# Designing a minibinder against a Nocardia LGFP repeat

The target is an LGFP repeat from Nocardia.

Target sequence: MARRKITTATALVATGLALTTAFATTAGARPIGPFDVGGAIEVKYDQAGGYNTFGNPITPELDANGGKFQAFERNNSIYWSLGTAAHQIGGAIRDKWGTVGWENSPLGFPITDEAVAKNNGRYNRFNGGDIYWSPATGAHIIWGSIRDTWLAAGAENGRYGYPTSDEYDHQGGKAQDFQGGRITWKP

Starting binder sequence: QEFFDGDYSEEEYLEMILRAIKILEDFEKGKLDIEEAKKQVKEMFEIMKKNKEGSLYLFIFKRIAFQYKKYFPDVFDFDEFKDFRQ

A model of the two together, with the target as the first chain:
């Protein structure tokens, strides 16, 4: 494995188009540890707790299917798109989202930061659905008609509790298991 | 047989991330042929997979390489959602 100084990454990433002669573009960024953090991702970084929440970045800002992302030491990332703004996602929820292809999945980009759910769970909402996590159940994707039924029943605080599976095929329709039972959907 | 779990520093993992970015950018720009890019991507993946402290960086490596997944299918294992509206 070749070893290189981390200052090389700063040179690779700082590609603002604020060259003195061509265009005015947003070129502002602030070095945080080994990389610059700028734009909407920098605003979210500071808003959500800065170094205490994220630590240092471990990537430069990178492309994410027309949006941008940056990953950080404390098992956290910030994702941005024009339609969703910048949002924090990390831990098991980010891992679960990755198993289906991140923003390229039917979920799309996160539209909220990671939020505390009642009884110490966590969730992020996305364009196409949600991921809910608790220590007892792990992270599971919930979307569509089953999500609507579950939300109407009080979500994780209702009789069903947290999801314990992803959605699966069930007798010509779909089902999803929860702590308090199964929700089914049939076309 | 003399490899050590967890023998890489945080700075060394950051250097691996930077190298991964450069390999993929060089491939995209035509500066590195696809077979050499595949070889180097696979080597990086195996290093990160073997190290417990590397699990964060393995995940980030997968995220970075995802943009090129059609060239590196053996690095990824994805489940796809079915569209239940059909």
């Amino acid at each position: 494995m070749a070893r290189r100084k981390i200052t090389t990454a700063t040179a690779l990433v700082a590609t603002g188009l604020a060259l003195t002669t061509a265009f005015a573009t947003t070129a502002g960024a602030r070095p945080i540890g080994p990389f610059d953090v700028g734009g909407a991702i920098e605003v979210k970084y500071d808003q959500a707790g800065g170094y205490n929440t994220f630590g240092n970045p471990i990537t430069p800002e990178l492309d994410a299917n027309g949006g941008k992302f940056q990953a950080f030491e404390r098992n956290n990332s910030i994702y941005w798109s024009l339609g969703t703004a910048a949002h924090q996602i990390g831990g098991a929820i980010r891992d679960k989202w990755g198993t289906v292809g991140w923003e390229n999945s039917p979920l799309g980009f996160p539209i909220t930061d990671e939020a505390v759910a009642k009884n110490n769970g966590r969730y992020n909402r996305f364009n196409g659905g949600d991921i809910y996590w608790s220590p007892a159940t792990g992270a599971h994707i919930i979307w569509g008609s089953i999500r609507d039924t579950w939300l109407a029943a009080g979500a994780e605080n209702g009789r069903y509790g947290y999801p314990t599976s992803d959605e699966y095929d069930h007798q010509g329709g779909k089902a999803q298991d929860f702590q308090g039972g199964r929700i089914t959907w049939k076309p | 047989q003399e490899f050590f779990d967890g023998d890489y520093s945080e700075e060394e993992y950051l250097e691996m991330i930077l190298r991964a970015i450069k390999i993929l950018e060089d491939f995209e720009k035509g500066k590195l042929d696809i077979e050499e890019a595949k070889k180097q991507v696979k080597e990086m993946f195996e290093i990160m997979k073997k190290n417990k402290e590397g699990s964060l960086y393995l995940f980030i490596f997968k995220r970075i390489a995802f943009q090129y997944k059609k060239y590196f299918p053996d690095v990824f294992d994805f489940d796809e959602f079915k569209d239940f509206r059909q």

Nothing here comes from measurement: every structure and every effect on binding is a computed prediction.

## 1. R63K

R63K, in the binder's third helix, is predicted to impair binding severely. In the parent, here the starting design, R63 lies against target F69, Y79 and W102, hydrogen-bonds to Y79 and forms a salt bridge with target E103. Lysine keeps the charge but lacks arginine's flat guanidinium group, which may suit these aromatic surroundings. The mutant cannot be placed reliably on the target, so its contacts are unknown. The parent is kept.

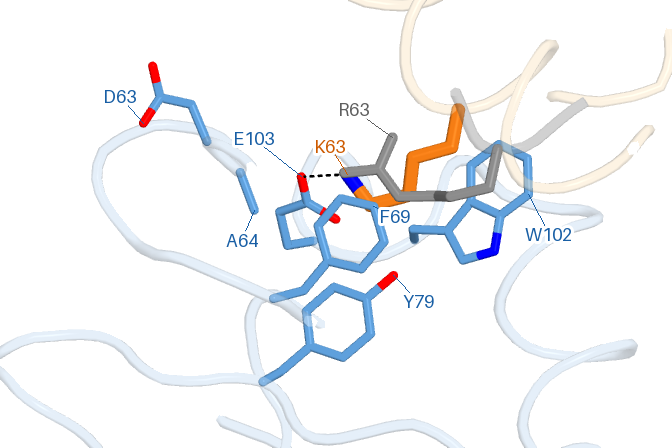
R63K beside target F69, Y79, W102 and E103, with the old side chain in gray, the new one in orange and target residues in blue. In every panel, a dashed line is a polar contact in that particular model; the text follows the consensus of the predictions, so the two can differ.

## 2. A65V

The A65V design is expected to be a stronger binder, and it becomes the parent. Neither alanine nor valine makes a lasting contact with the target from this third-helix position, so direct contacts do not explain the gain. The binder does sit differently, perhaps because the larger side chain alters its internal packing.

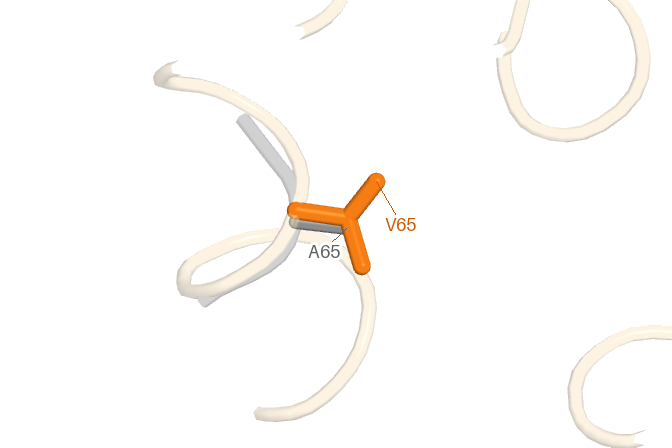
A65V, with no target residue near enough to be drawn.

## 3. I60V

I60V is expected to reduce affinity and is set aside. Binder I60, in the third helix, rests on A71 in a target strand. Valine keeps that contact and adds target I58, while the binder moves and its L14 meets target P34. The longer list of partners does not account for the loss, though a side chain one carbon smaller may fill the space less well in this parent.

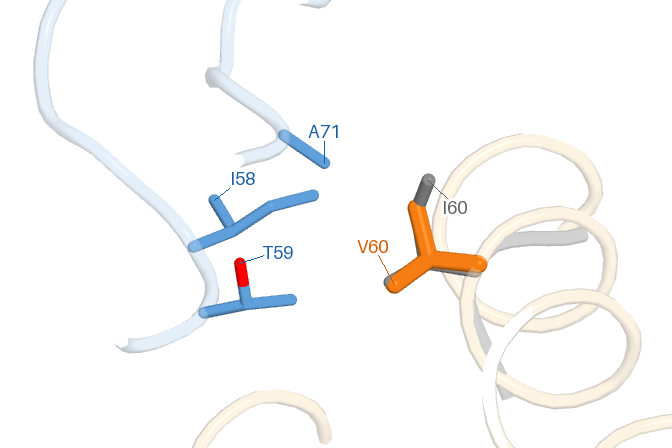
I60V near target I58, T59 and A71, with the old binder laid onto the new pose.

## 4. L56N

L56N is predicted to improve binding. Leucine at this third-helix position leans on target I58 and E73. Asparagine instead hydrogen-bonds to the backbone of target F72 and E73 and to target R94, and lies against target N75. The likely lesson is that this loop offers polar groups that an amide can pair with and a hydrocarbon cannot. As the binder resettles, its I60 also reaches target I58 and its F3 reaches target A9. N56 is carried forward with V65.

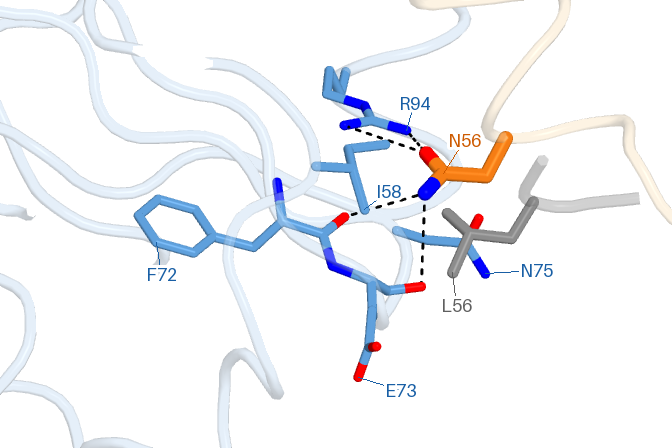
L56N among target I58, F72, E73, N75 and R94.

## 5. F66Y

F66Y leaves predicted affinity about the same. From the third helix, either ring lies against target loop residues G101, W102 and N104, and the added hydroxyl gains no hydrogen bond to the target. Binder F3 leaves target A9 without evident cost, suggesting that this contact matters little. The parent keeps F66.

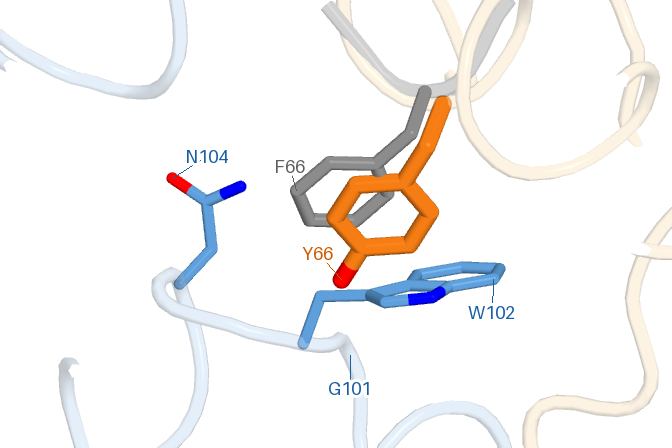
F66Y beside target G101, W102 and N104.

## 6. R63K

Made in the parent carrying N56 and V65, R63K is expected to give a far weaker binder, and arginine stays. Lysine retains the same target partners: F69 and W102 for packing, Y79 for a hydrogen bond and E103 for a salt bridge.

The differences appear elsewhere. Binder S55 gains a hydrogen bond to target N75, and binder F59 reaches target F69 and Y79, but binder F3, L14 and L18 lose target A9, I58 and F35, respectively. One reading is that, in this parent, the shorter lysine reaches its partners only by drawing the first helix away from the target.

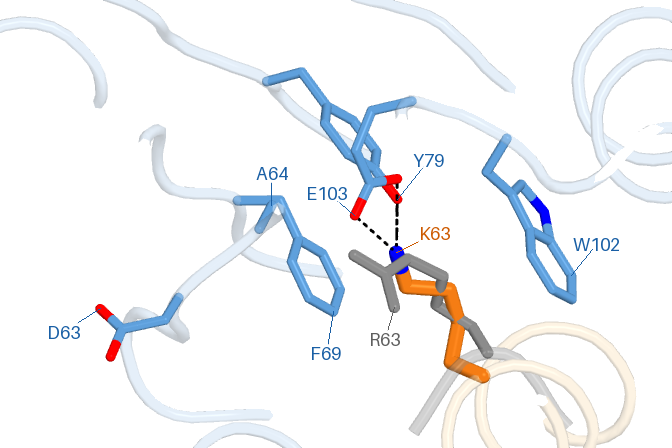
R63K with target D63, A64, F69, Y79, W102 and E103.

## 7. L18R

L18R, in the first helix, is predicted to make little difference to binding. Leucine touches target L17 and F35, whereas arginine keeps only F35, and binder F3 again leaves target A9. Arginine's long side chain can also lie against an aromatic ring, which may explain the tolerance. The parent is unchanged.

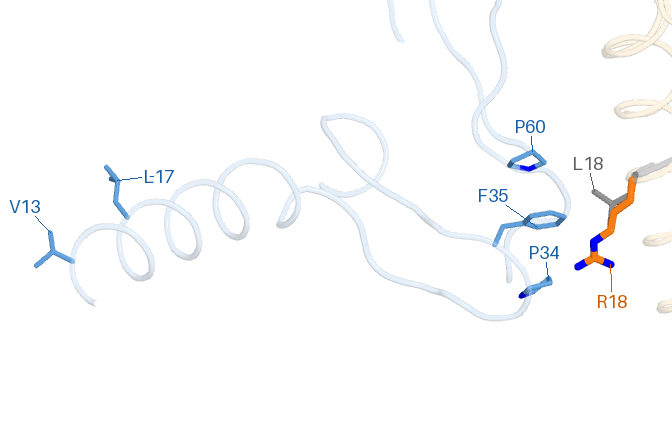
L18R near target V13, L17, P34, F35 and P60.

## 8. L18R, F59I and I60V

Together, L18R, F59I and I60V are expected to enhance affinity, and all three enter the parent. Binder R18 holds target F35 and gives up L17. In the third helix, F59 spans target R94, D95, G98 and W102, while the smaller I59 touches only W102. Binder V60 keeps both of isoleucine's target partners, I58 and A71. In the adjusted pose, binder K62 gains target W102, while binder F3 and F84 lose target A9 and L107, respectively.

No single mutation can take the credit. L18R alone is neutral, I60V alone is unfavorable in an earlier parent, and F59I is not tested alone. Possibly two smaller neighbors let the helix settle better against the target.

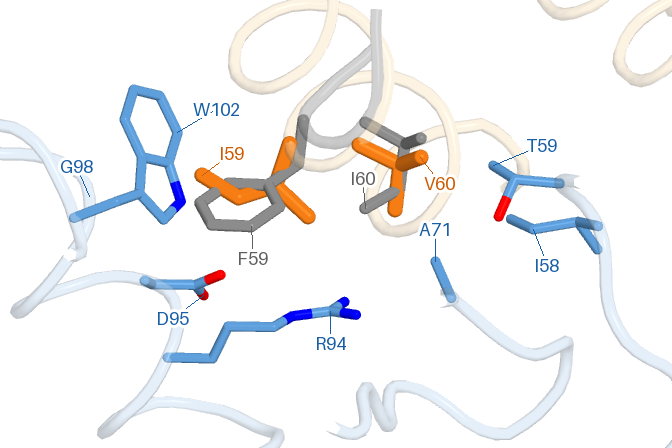
F59I and I60V with target I58, A71, R94, D95, G98 and W102.

## 9. K22E

With K22E, predicted binding stays about level. Neither side chain engages the target steadily from this first-helix position, which probably explains why reversing the charge matters so little. The binder shifts and its F78 meets target T99, to no clear benefit. The parent retains K22.

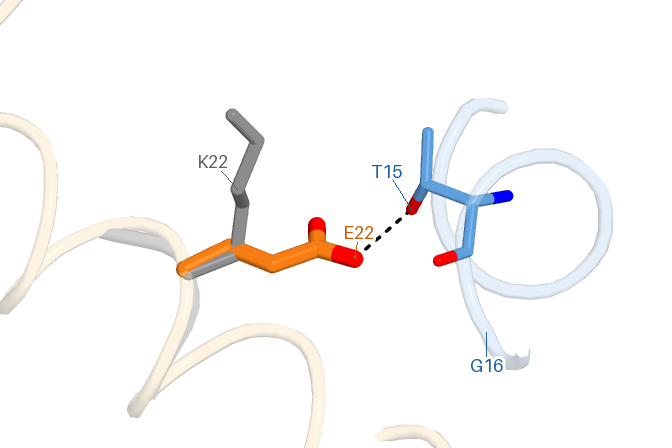
K22E near target T15 and G16, with the old binder superimposed on the new pose.

## 10. E80H

The E80H design is expected to bind about as well as the parent and is not adopted. Binder E80, in the fourth helix, only grazes target T99, and histidine finds no consistent partner. There seems to be little at this position to lose.

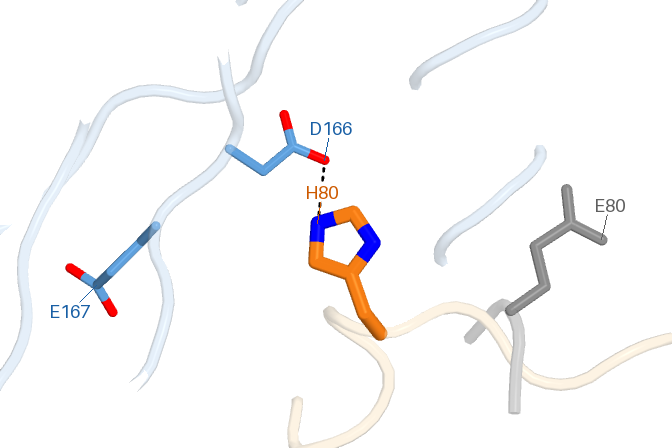
E80H with target D166 and E167, the old binder overlaid on the new pose.

## 11. E2K, R63K and Q67V

Combining E2K, R63K and Q67V has no appreciable effect on predicted affinity, and none is carried forward. Binder loop positions 2 and 67 have no stable target contact before or after. K63 lies against target F69, Y79 and W102 and keeps the salt bridge to E103, but lacks the hydrogen bond to Y79. Binder I59 gains target D95, while binder F84 loses target V100 and I141.

R63K alone is very costly in designs 1 and 6, so its effect evidently depends on context. Either the accompanying mutations or those inherited from design 8 may compensate; the contacts do not tell us which.

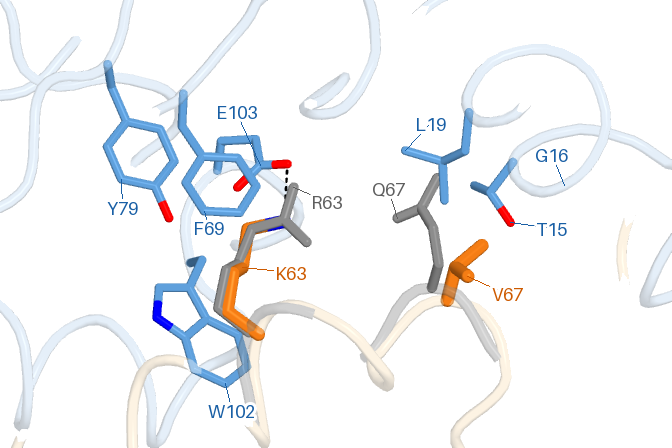
R63K and Q67V with target residues including F69, Y79, W102 and E103, the old binder laid onto the new pose.

## 12. I59N

I59N is predicted neither to improve nor to impair binding. Isoleucine rests against target W102, while asparagine hydrogen-bonds to target R94 and W102 and also lies along R94. Binder F84 loses target V100. The new hydrogen bonds may roughly repay the lost nonpolar contact and the cost of taking an amide out of water. I59 stays.

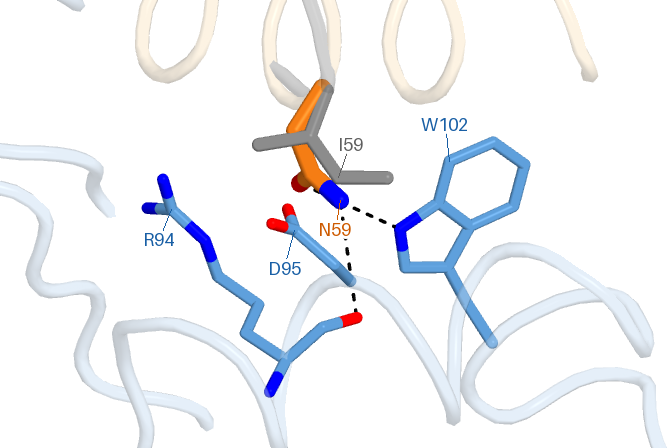
I59N beside target R94, D95 and W102, with the old binder superimposed on the new pose.

## 13. F81L

Expected affinity is essentially unchanged by F81L. In the fourth helix, F81 sits against target V100 and G101, whereas leucine only brushes target G98, T99 and G101. Binder F84 picks up target L107. Either the ring contributes little or the new contact offsets its loss. The parent keeps F81.

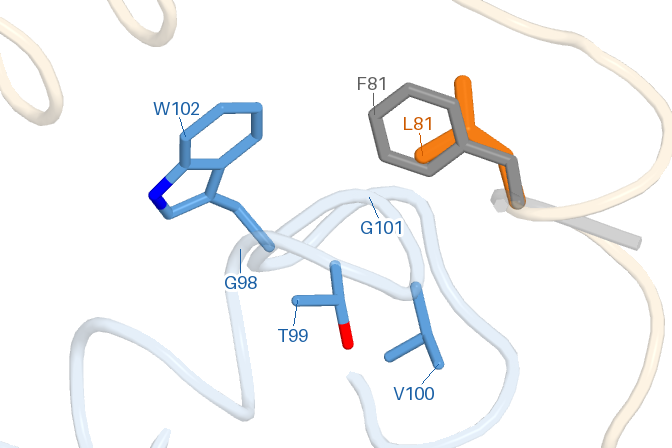
F81L near target G98, T99, V100, G101 and W102.

## 14. F84L

F84L is expected to give a binder of similar strength and is not retained. Binder F84, also in the fourth helix, touches target V100, P106, I141 and W143, of which leucine keeps only W143. This hydrophobic patch looks extensive, yet covering it appears to add little.

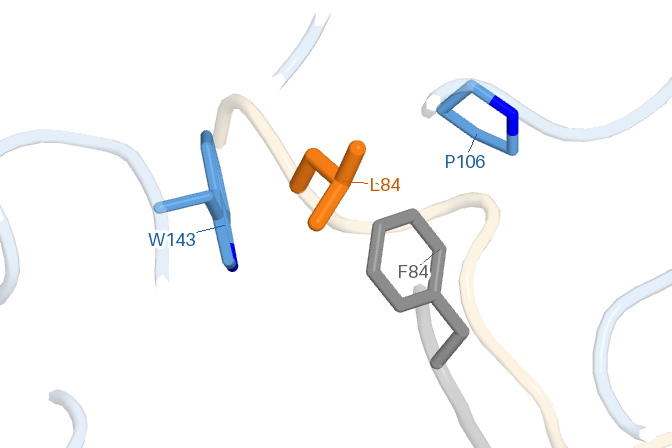
F84L beside target P106 and W143, with the old binder overlaid on the new pose.

## 15. Q86R

Q86R, at the binder's C-terminus, leaves predicted binding much as it is. Glutamine skims target K174, while arginine lies against target W143, and binder F78 gains target T99. Arginine often pairs well with tryptophan, but a mobile chain end may profit little from it. The parent stands.

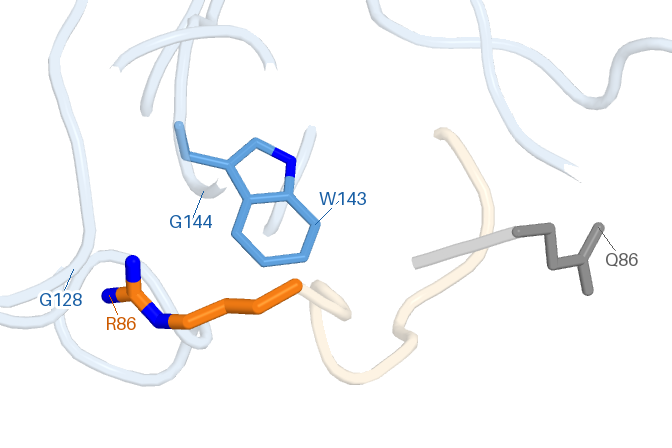
Q86R near target G128, W143 and G144, with the old binder laid onto the new pose.

## 16. F84I

F84I is predicted to be about neutral for binding. Isoleucine gives up the ring's contacts with target P106, I141 and W143 and keeps only a glancing one with V100. Together with F84L, this suggests that the interface depends little on binder position 84. The mutation is not kept.

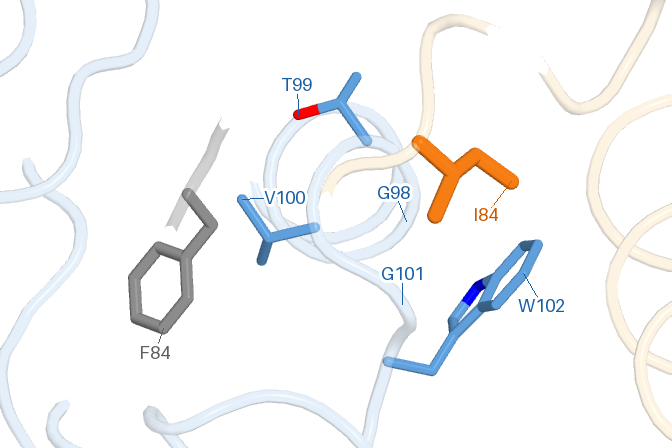
F84I with target G98, T99, V100, G101 and W102, the old binder superimposed on the new pose.

## 17. Q86V

The Q86V design is expected to roughly match the parent in affinity. A faint contact with target K174 gives way to a faint one with target W143. Polar, charged and nonpolar side chains thus fare alike here, as would fit a loosely held terminus. Q86 remains.

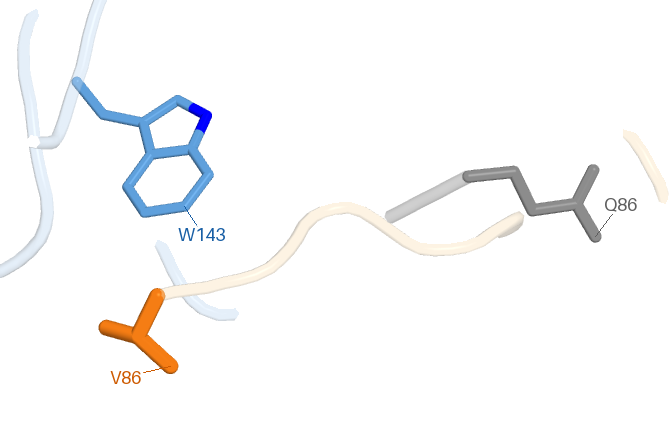
Q86V beside target W143, with the old binder overlaid on the new pose.

## The resulting binder

The best overall is design 8, which carries L18R, L56N, F59I, I60V and A65V. It is expected to be a far stronger binder than the starting design, and its interface is modelled with confidence.

Final sequence: QEFFDGDYSEEEYLEMIRRAIKILEDFEKGKLDIEEAKKQVKEMFEIMKKNKEGSNYLIVFKRIVFQYKKYFPDVFDFDEFKDFRQ

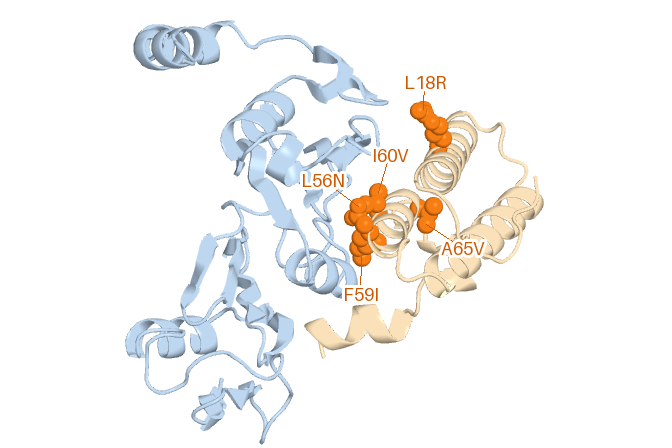
The whole final complex, with the target pale blue, the binder pale orange and side chains that differ from the start as orange spheres.

## What this target wants from a binder

The predictions favor an interface centered on the binder's third helix. Position 56 does better with asparagine than leucine, probably because the amide pairs with target R94 and the backbone of F72 and E73. Position 63 favors arginine, set among target F69, Y79, W102 and E103. Binder I59, K62, F66 and F76 also gather around target W102, with asparagine tolerated at 59 and tyrosine at 66.

Nonpolar contacts complete the modelled interface: binder L14, Y57 and V60 meet target I58, binder I21 and I64 meet target L62, and binder R18 lies on target F35. The smaller I59 and V60 are favored as a set with R18, and valine is favored at 65 despite having no steady target contact.

The predictions argue against introducing R63K or I60V alone, although both can be accommodated in combinations. They show little to gain from the mutations tried at binder positions 22, 80, 81, 84 and 86.